A protein surface crowded with charges of both signs poses an awkward problem for a binder: polar groups give up water when they are buried, and each needs a suitable partner in return. The site considered here, on an HTH ArsR-type domain-containing protein from Actinomycetota, mixed arginines and acidic residues with a few hydrophobic side chains.

The target sequence was: MASAALHHPRIEDLQLEGVLHALSDPIRLQMVRELARRDEPCACGSIDVPVSKSTRTHHWRVLRENGVIRQVECGTAKLTELRREDLDTRFPGLLGVVLREQADRETATPAASLRA

The starting binder was a nanobody: EVQLVESGGGLVQPGGSLRLSCAASGFTFGIFNMSWVRQAPGKGLEWVATISYDESKKYYVDSVKGRFTISRDNAKKSLYLQMNSLRAEDTAVYYCARLRSSLYGESLPERIKHRGQGTLVTVSS

Modelled complex:
Amino acid sequence: MASAALHHPRIEDLQLEGVLHALSDPIRLQMVRELARRDEPCACGSIDVPVSKSTRTHHWRVLRENGVIRQVECGTAKLTELRREDLDTRFPGLLGVVLREQADRETATPAASLRA
Amino acid sequence: EVQLVESGGGLVQPGGSLRLSCAASGFTFGIFNMSWVRQAPGKGLEWVATISYDESKKYYVDSVKGRFTISRDNAKKSLYLQMNSLRAEDTAVYYCARLRSSLYGESLPERIKHRGQGTLVTVSS
């Protein structure tokens, strides 16, 4: 029962406060951006973030339990993807703001980004 | 309501070029990876190309690498396919598509969440 064992809120049960909480951390935002660029689900261990393994596991759980990501157990891996359709259906435009801000941080020169 | 409208198809000789366009509306275009799929006469659907929401990653089926270029303009909510060095085997109806991931455990037709009505490309001498 790999796929049914992990807790994921249904789309109708997503709470704005929970989603905003999940997205309010710079590491979780980095994880979200990495997932957004992928065309297929990826093993959660393939997302490289500068925190301990136990902290990374906590971050994945926060994202999953607040409905930002979907995870399916497949063998020893948790295949992970962003719930972008569900988030855009429930909270139109929210993920767009989040992804635009992350892209701006990465592509802006330091001087340009500071002069906003 | 999600809408995808393809245009730019036509009749072209082998070696020629066409540029397909897709106008998107009814969803937040800039957060979705977008794809082109095609269906040749009497054949099943074939994935052609995918571009990530931020344009940082582009993927192509081997048969079109070096000849086709996928692109997008998020401000205009538009997806494009530049097709150069066209061959007879490129003859197909081309669809702009938003695909579901393989987690849905579905074949390509079932992975197509949304597509347009298509634009016909005919490559013939």
């Amino acid at each position: 029962m790999a796929s049914a064992a992990l807790h994921h809120p249904r789309i109708e049960d997503l709470q704005l406060e929970g989603v905003l909480h999940a997205l309010s951390d710079p590491i979780r935002l980095q994880m979200v951006r990495e997932l957004a660029r992928r065309d297929e689900p990826c093993a959660c261990g393939s997302i490289d973030v500068p925190v301990s393994k136990s902290t990374r596991t906590h971050h994945w759980r926060v994202l999953r339990e607040n409905g930002v990501i979907r995870q399916v157990e497949c063998g020893t891996a948790k295949l992970t993807e962003l719930r972008r359709e569900d988030l855009d259906t429930r909270f139109p435009g929210l993920l767009g703001v989040v992804l635009r801000e992350q892209a701006d941080r990465e592509t802006a020169t330091p001087a340009a980004s500071l002069r906003a | 309501e999600v809408q995808l409208v393809e245009s730019g198809g036509g009749l072209v000789q082998p070696g020629g070029s066409l540029r397909l366009s897709c106008a998107a509306s009814g969803f937040t275009f800039g957060i979705f990876n977008m794809s082109w799929v095609r269906q040749a006469p009497g054949k099943g659907l074939e994935w052609v190309a995918t571009i990530s929401y931020d344009e940082s990653k582009k993927y192509y089926v081997d048969s079109v690498k070096g000849r086709f270029t996928i692109s997008r303009d998020n401000a205009k909510k538009s997806l494009y396919l530049q097709m150069n060095s066209l061959r007879a085997e490129d003859t197909a109806v081309y669809y702009c598509a938003r695909l579901r991931s393989s987690l849905y455990g579905e074949s390509l037709p079932e992975r197509i969440k949304h597509r347009g009505q298509g634009t016909l490309v005919t490559v013939s001498s």

All structures and binding effects described here were predicted by computation, not observed in experiments. Residues were numbered sequentially along each chain, without an antibody numbering scheme. Each mutant was built on and compared with the best design so far, called the baseline.

For the asparagine 33 to serine mutant, predicted affinity improved greatly. In CDR1, Asn33 had hydrogen-bonded to the backbone of target Arg38, whereas serine bonded to target Asp39. Binder Tyr59 also gained a hydrogen bond to Asp39, and binder Lys57 one to the backbone of target Arg37. This network apparently outweighed the contacts that binder Tyr53 and Asp54 lost with Arg37, and the mutant became the baseline.

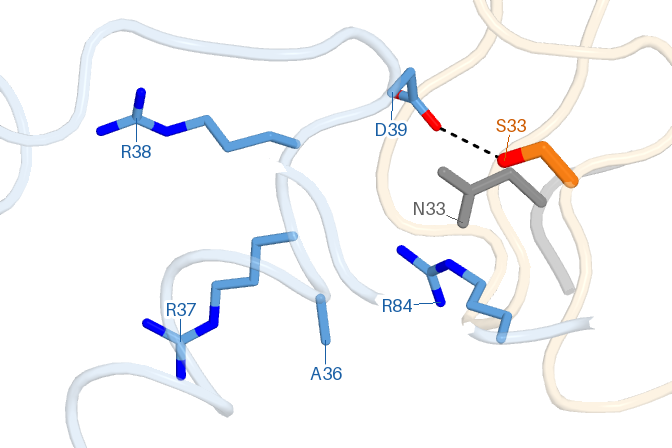
Asparagine 33 to serine, with the old side chain gray, the new one orange, and target residues including Arg38 and Asp39 blue. Here and below, any dashes link polar atoms that lie close in one sampled model; the text goes by what most predictions agree on, which may be fewer bonds.

As for threonine 28 to tyrosine with serine 52 to tyrosine, the nanobody ended up with far worse predicted binding. Thr28 had hydrogen-bonded to target Asp88, while Ser52 had only grazed target Asp39. The rings may have been too bulky, but no reliable complex emerged to show it.

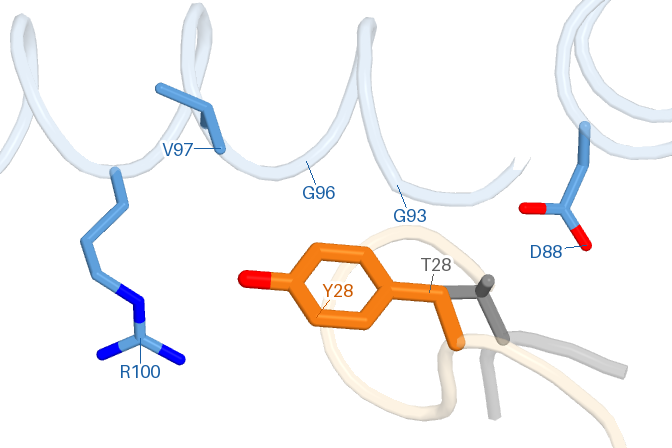
Threonine 28 to tyrosine, with target Asp88 and Gly93.

Combining phenylalanine 27 to glutamate, serine 101 to glycine and serine 102 to glycine seemed to diminish modelled affinity sharply. The nanobody could not be placed with confidence. The glycines removed hydroxyls that had bonded to target Glu81 and Glu40, and the new glutamate may have repelled target Asp88.

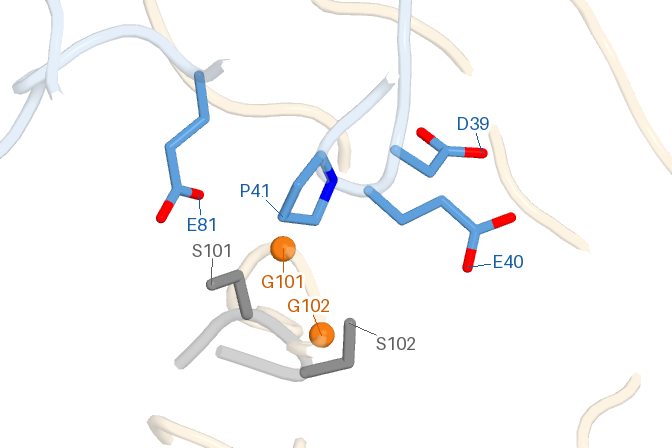
Serines 101 and 102 to glycine, with target Glu40, Pro41 and Glu81.

Judged against the baseline, glycine 30 to aspartate with tyrosine 104 to phenylalanine conferred improved predicted binding. Asp30 formed a salt bridge with target Arg100, where glycine had made no lasting contact. Phe104 rested against target Arg70, which tyrosine had only brushed. Either could have helped, and both were carried forward.

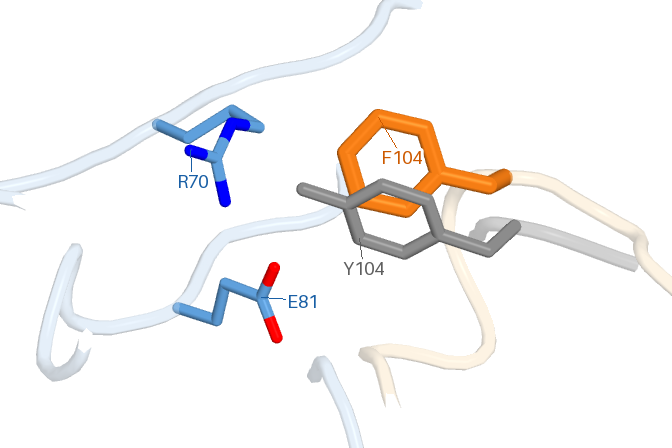
Tyrosine 104 to phenylalanine, with target Arg70 and Glu81.

Under leucine 103 to phenylalanine, computed affinity moved downward. Both versions of this CDR3 residue lay against target Pro41 and the strand residues Arg70, Val72, Leu79 and Glu81, and binder Phe104 even gained contact with Val72. The contacts did not explain the decline.

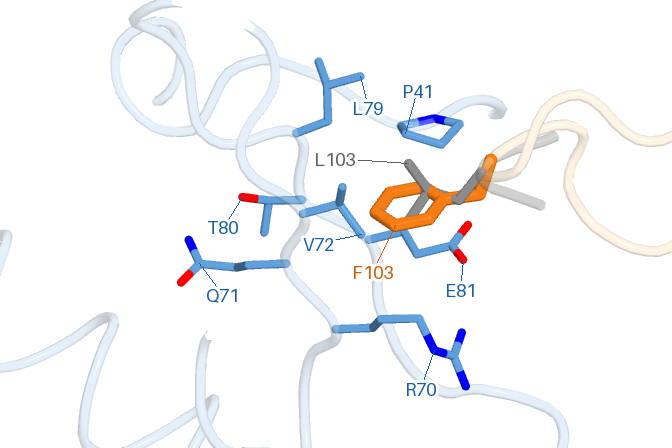
Leucine 103 to phenylalanine, with target Pro41, Val72 and Leu79.

When threonine 28 to histidine was paired with isoleucine 31 to lysine, predicted binding worsened greatly. Thr28 had bonded to target Asp88 and the backbone of target Gly93, while Ile31 had nestled against target Leu95 and Leu99. No dependable structure resulted, but burying a charge against those leucines would probably be costly.

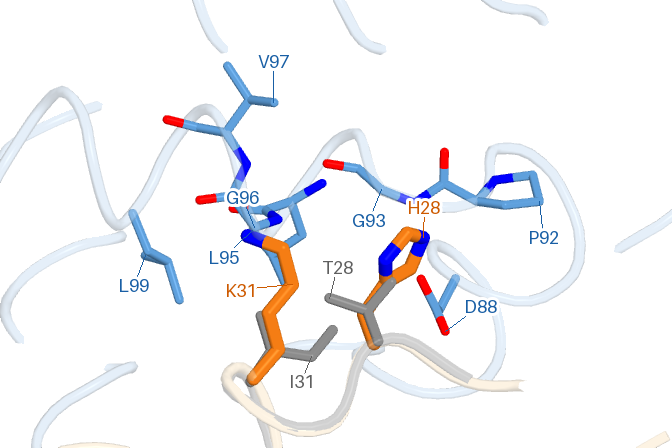
Threonine 28 to histidine and isoleucine 31 to lysine, laid onto the baseline's pose, with target Asp88, Leu95 and Leu99.

For the mutant combining serine 33 to asparagine, serine 52 to lysine and lysine 113 to serine, predicted affinity improved. Lys52 in CDR2 reached the backbone of target Ala36 and Arg38, forming hydrogen bonds despite the nearby positive charge of target Arg84. Ser113 bonded to target Glu85, which lysine had scarcely touched, and the binder's own Arg100 gained a salt bridge to that glutamate.

The restored Asn33 had no stable partner, and binder Lys57 and Ser102 lost hydrogen bonds. The gains apparently covered these costs, although no single mutation could be credited. All three entered the baseline.

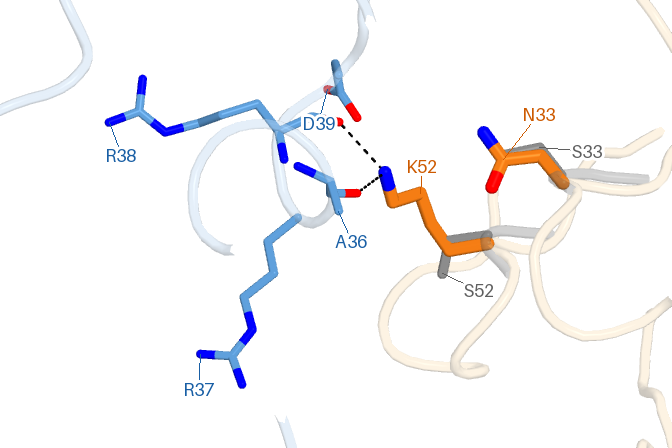
Serine 52 to lysine and serine 33 to asparagine, with target Ala36 through Asp39.

As for phenylalanine 32 to leucine with phenylalanine 104 to valine, the nanobody ended up binding far worse in the prediction. Leu32 still met target Arg84 and Glu85 but no longer reached Asp88, while Val104 retained target Arg70. Binder Thr28 lost its bond to target Gly93, and binder Arg100 its salt bridge, suggesting that the smaller side chains unsettled the wider interface.

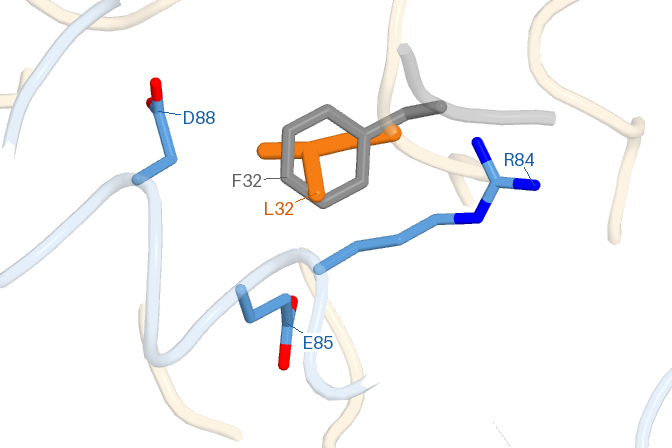
Phenylalanine 32 to leucine, with target Arg84, Glu85 and Asp88.

Together, threonine 28 to arginine, lysine 52 to phenylalanine and glycine 105 to methionine seemed to diminish predicted affinity severely. No convincing binding mode remained. Gly105 had held no steady contact, but Thr28 and Lys52 had both supplied hydrogen bonds, making their replacement a plausible cause.

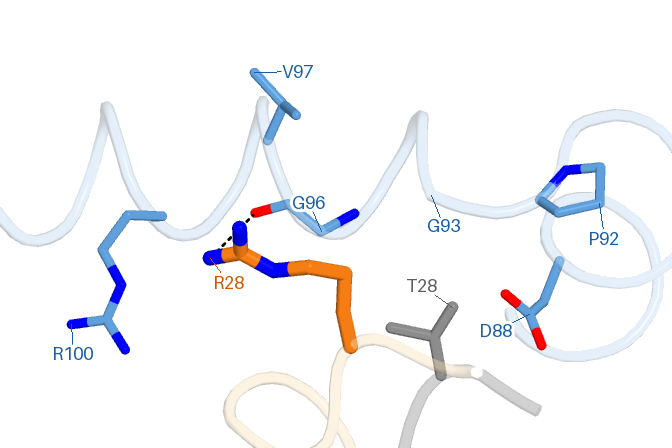
Threonine 28 to arginine, with target Asp88, Pro92 and Gly93.

Judged against the baseline, serine 101 to glutamate conferred greatly diminished predicted binding. It exchanged a hydrogen bond to target Glu81 for packing and a salt bridge with target Arg84. Meanwhile, binder Leu103 lost target Leu79, and binder Phe104 lost target Arg70. The longer, charged side chain may have pulled CDR3 away from the strands, costing more than the new ion pair supplied.

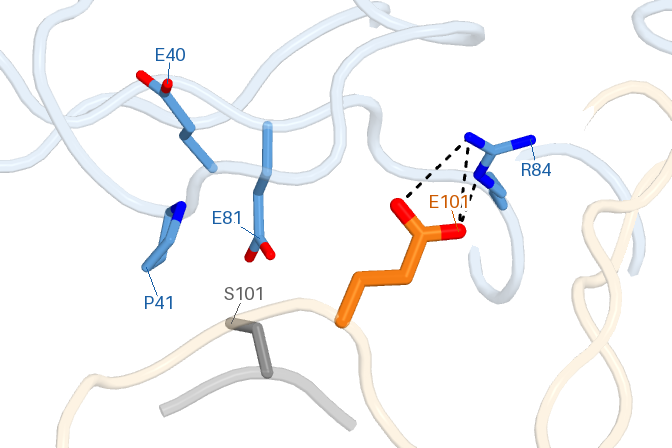
Serine 101 to glutamate, with target Glu81 and Arg84.

Under phenylalanine 32 to tyrosine with lysine 52 to glutamate, modelled affinity moved steeply downward. The nanobody's placement was uncertain. Glutamate could not donate lysine's hydrogen bonds to backbone carbonyls and may have repelled target Asp39, while the added hydroxyl may have crowded the target helix where Phe32 had rested.

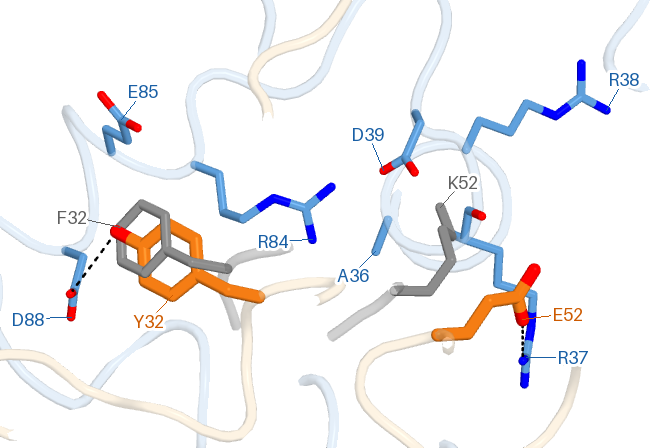
Phenylalanine 32 to tyrosine and lysine 52 to glutamate, with target Ala36 through Asp39, Arg84, Glu85 and Asp88.

When isoleucine 31 to leucine accompanied glycine 105 to leucine, computed binding worsened greatly. There was no trustworthy complex to inspect. Isoleucine's branching may have suited target Leu95 and Leu99, or CDR3 may have needed the backbone freedom of glycine.

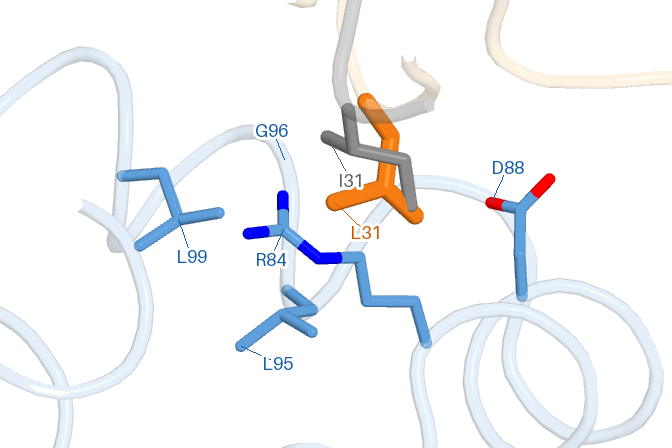
Isoleucine 31 to leucine, with target Asp88, Leu95 and Leu99.

For the aspartate 30 to glycine mutant, predicted affinity declined sharply. The salt bridge to target Arg100 vanished, as did the separate one between binder Arg100 and target Glu85. A new bridge from binder Lys52 to target Asp39 evidently did not compensate. This reversal isolated Asp30 and supported its contribution to the earlier paired gain.

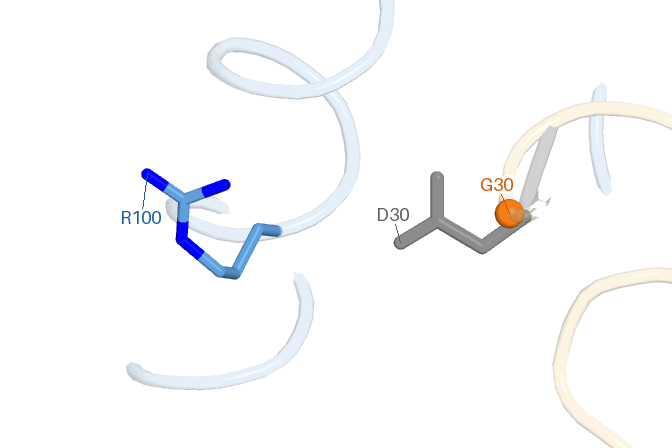
Aspartate 30 to glycine, with target Arg100.

As for tyrosine 53 to phenylalanine with leucine 103 to glycine, expected binding ended up far weaker. Phe53 retained target Ala36 and Arg84 but lost Leu99, and the bonds of binder Lys52 rearranged. Gly103 merely skimmed target Pro41 and Glu81. Losing leucine's broad packing seemed the likelier cause, although the mutations were not separated.

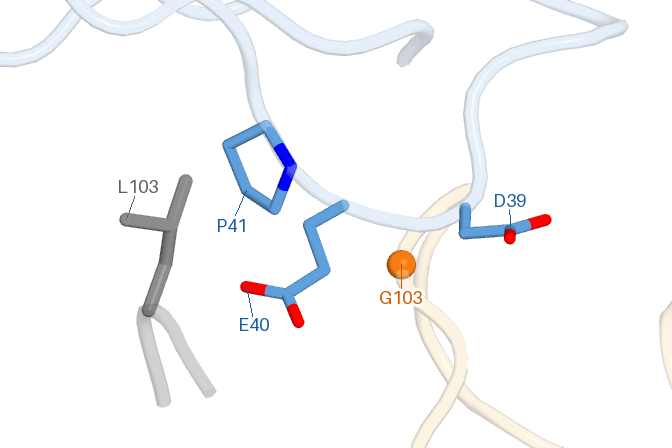
Leucine 103 to glycine, with the baseline binder laid onto the new pose near target Asp39, Glu40 and Pro41.

Changing binder arginine 100 to leucine and serine 102 to lysine seemed to diminish predicted affinity. Leu100 could not preserve the salt bridge to target Glu85. Position 102 stayed peripheral, brushing target Glu40 instead of Pro41, so its new charge apparently offered little in return.

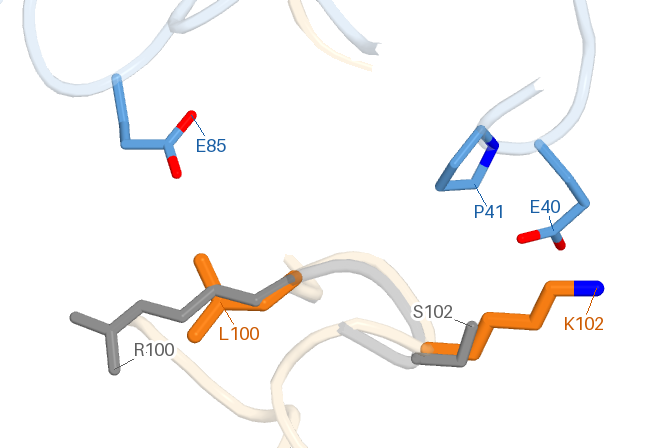
Arginine 100 to leucine and serine 102 to lysine, with target Glu40, Pro41 and Glu85.

The best design overall differed from the start by glycine 30 to aspartate, serine 52 to lysine, tyrosine 104 to phenylalanine and lysine 113 to serine, with position 33 back at asparagine. It was predicted to bind far better than the starting nanobody, through a confidently modelled interface.

Its sequence was: EVQLVESGGGLVQPGGSLRLSCAASGFTFDIFNMSWVRQAPGKGLEWVATIKYDESKKYYVDSVKGRFTISRDNAKKSLYLQMNSLRAEDTAVYYCARLRSSLFGESLPERISHRGQGTLVTVSS

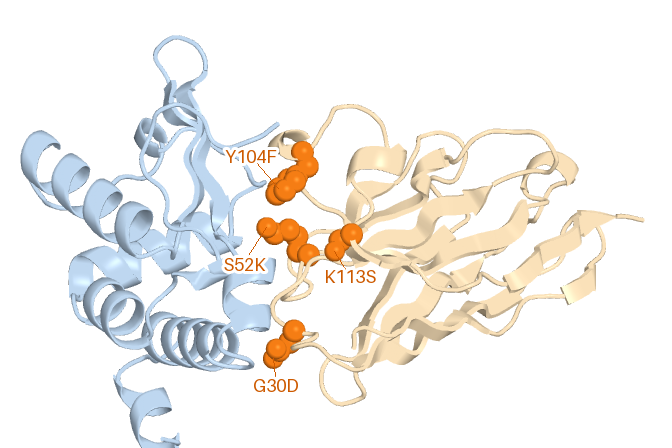
The whole final complex, with the target pale blue, the binder pale orange, and side chains that differ from the start as orange spheres.

Against this target, the predictions favored a CDR1 fitted closely to the helices: a small hydroxyl-bearing residue at 28 for target Asp88, an acid at 30 for target Arg100, isoleucine at 31 against the leucines, and phenylalanine at 32. In CDR2, they favored a long hydrogen-bond donor at 52 to reach the target backbone, beside tyrosine at 53. In CDR3, they favored serine at 101 for target Glu81, leucine at 103 and phenylalanine at 104 over the strands, and Arg98, Arg100 and Ser113 around target Glu85.

Single mutations gave the clearest predicted warnings, against removing the acid at 30, placing glutamate at 101 or enlarging 103 to phenylalanine. Combined mutants argued less directly against bulky residues at 28 or 105, aromatic or acidic residues at 52, replacements at 31 or 32, and stripping the side chain from 103.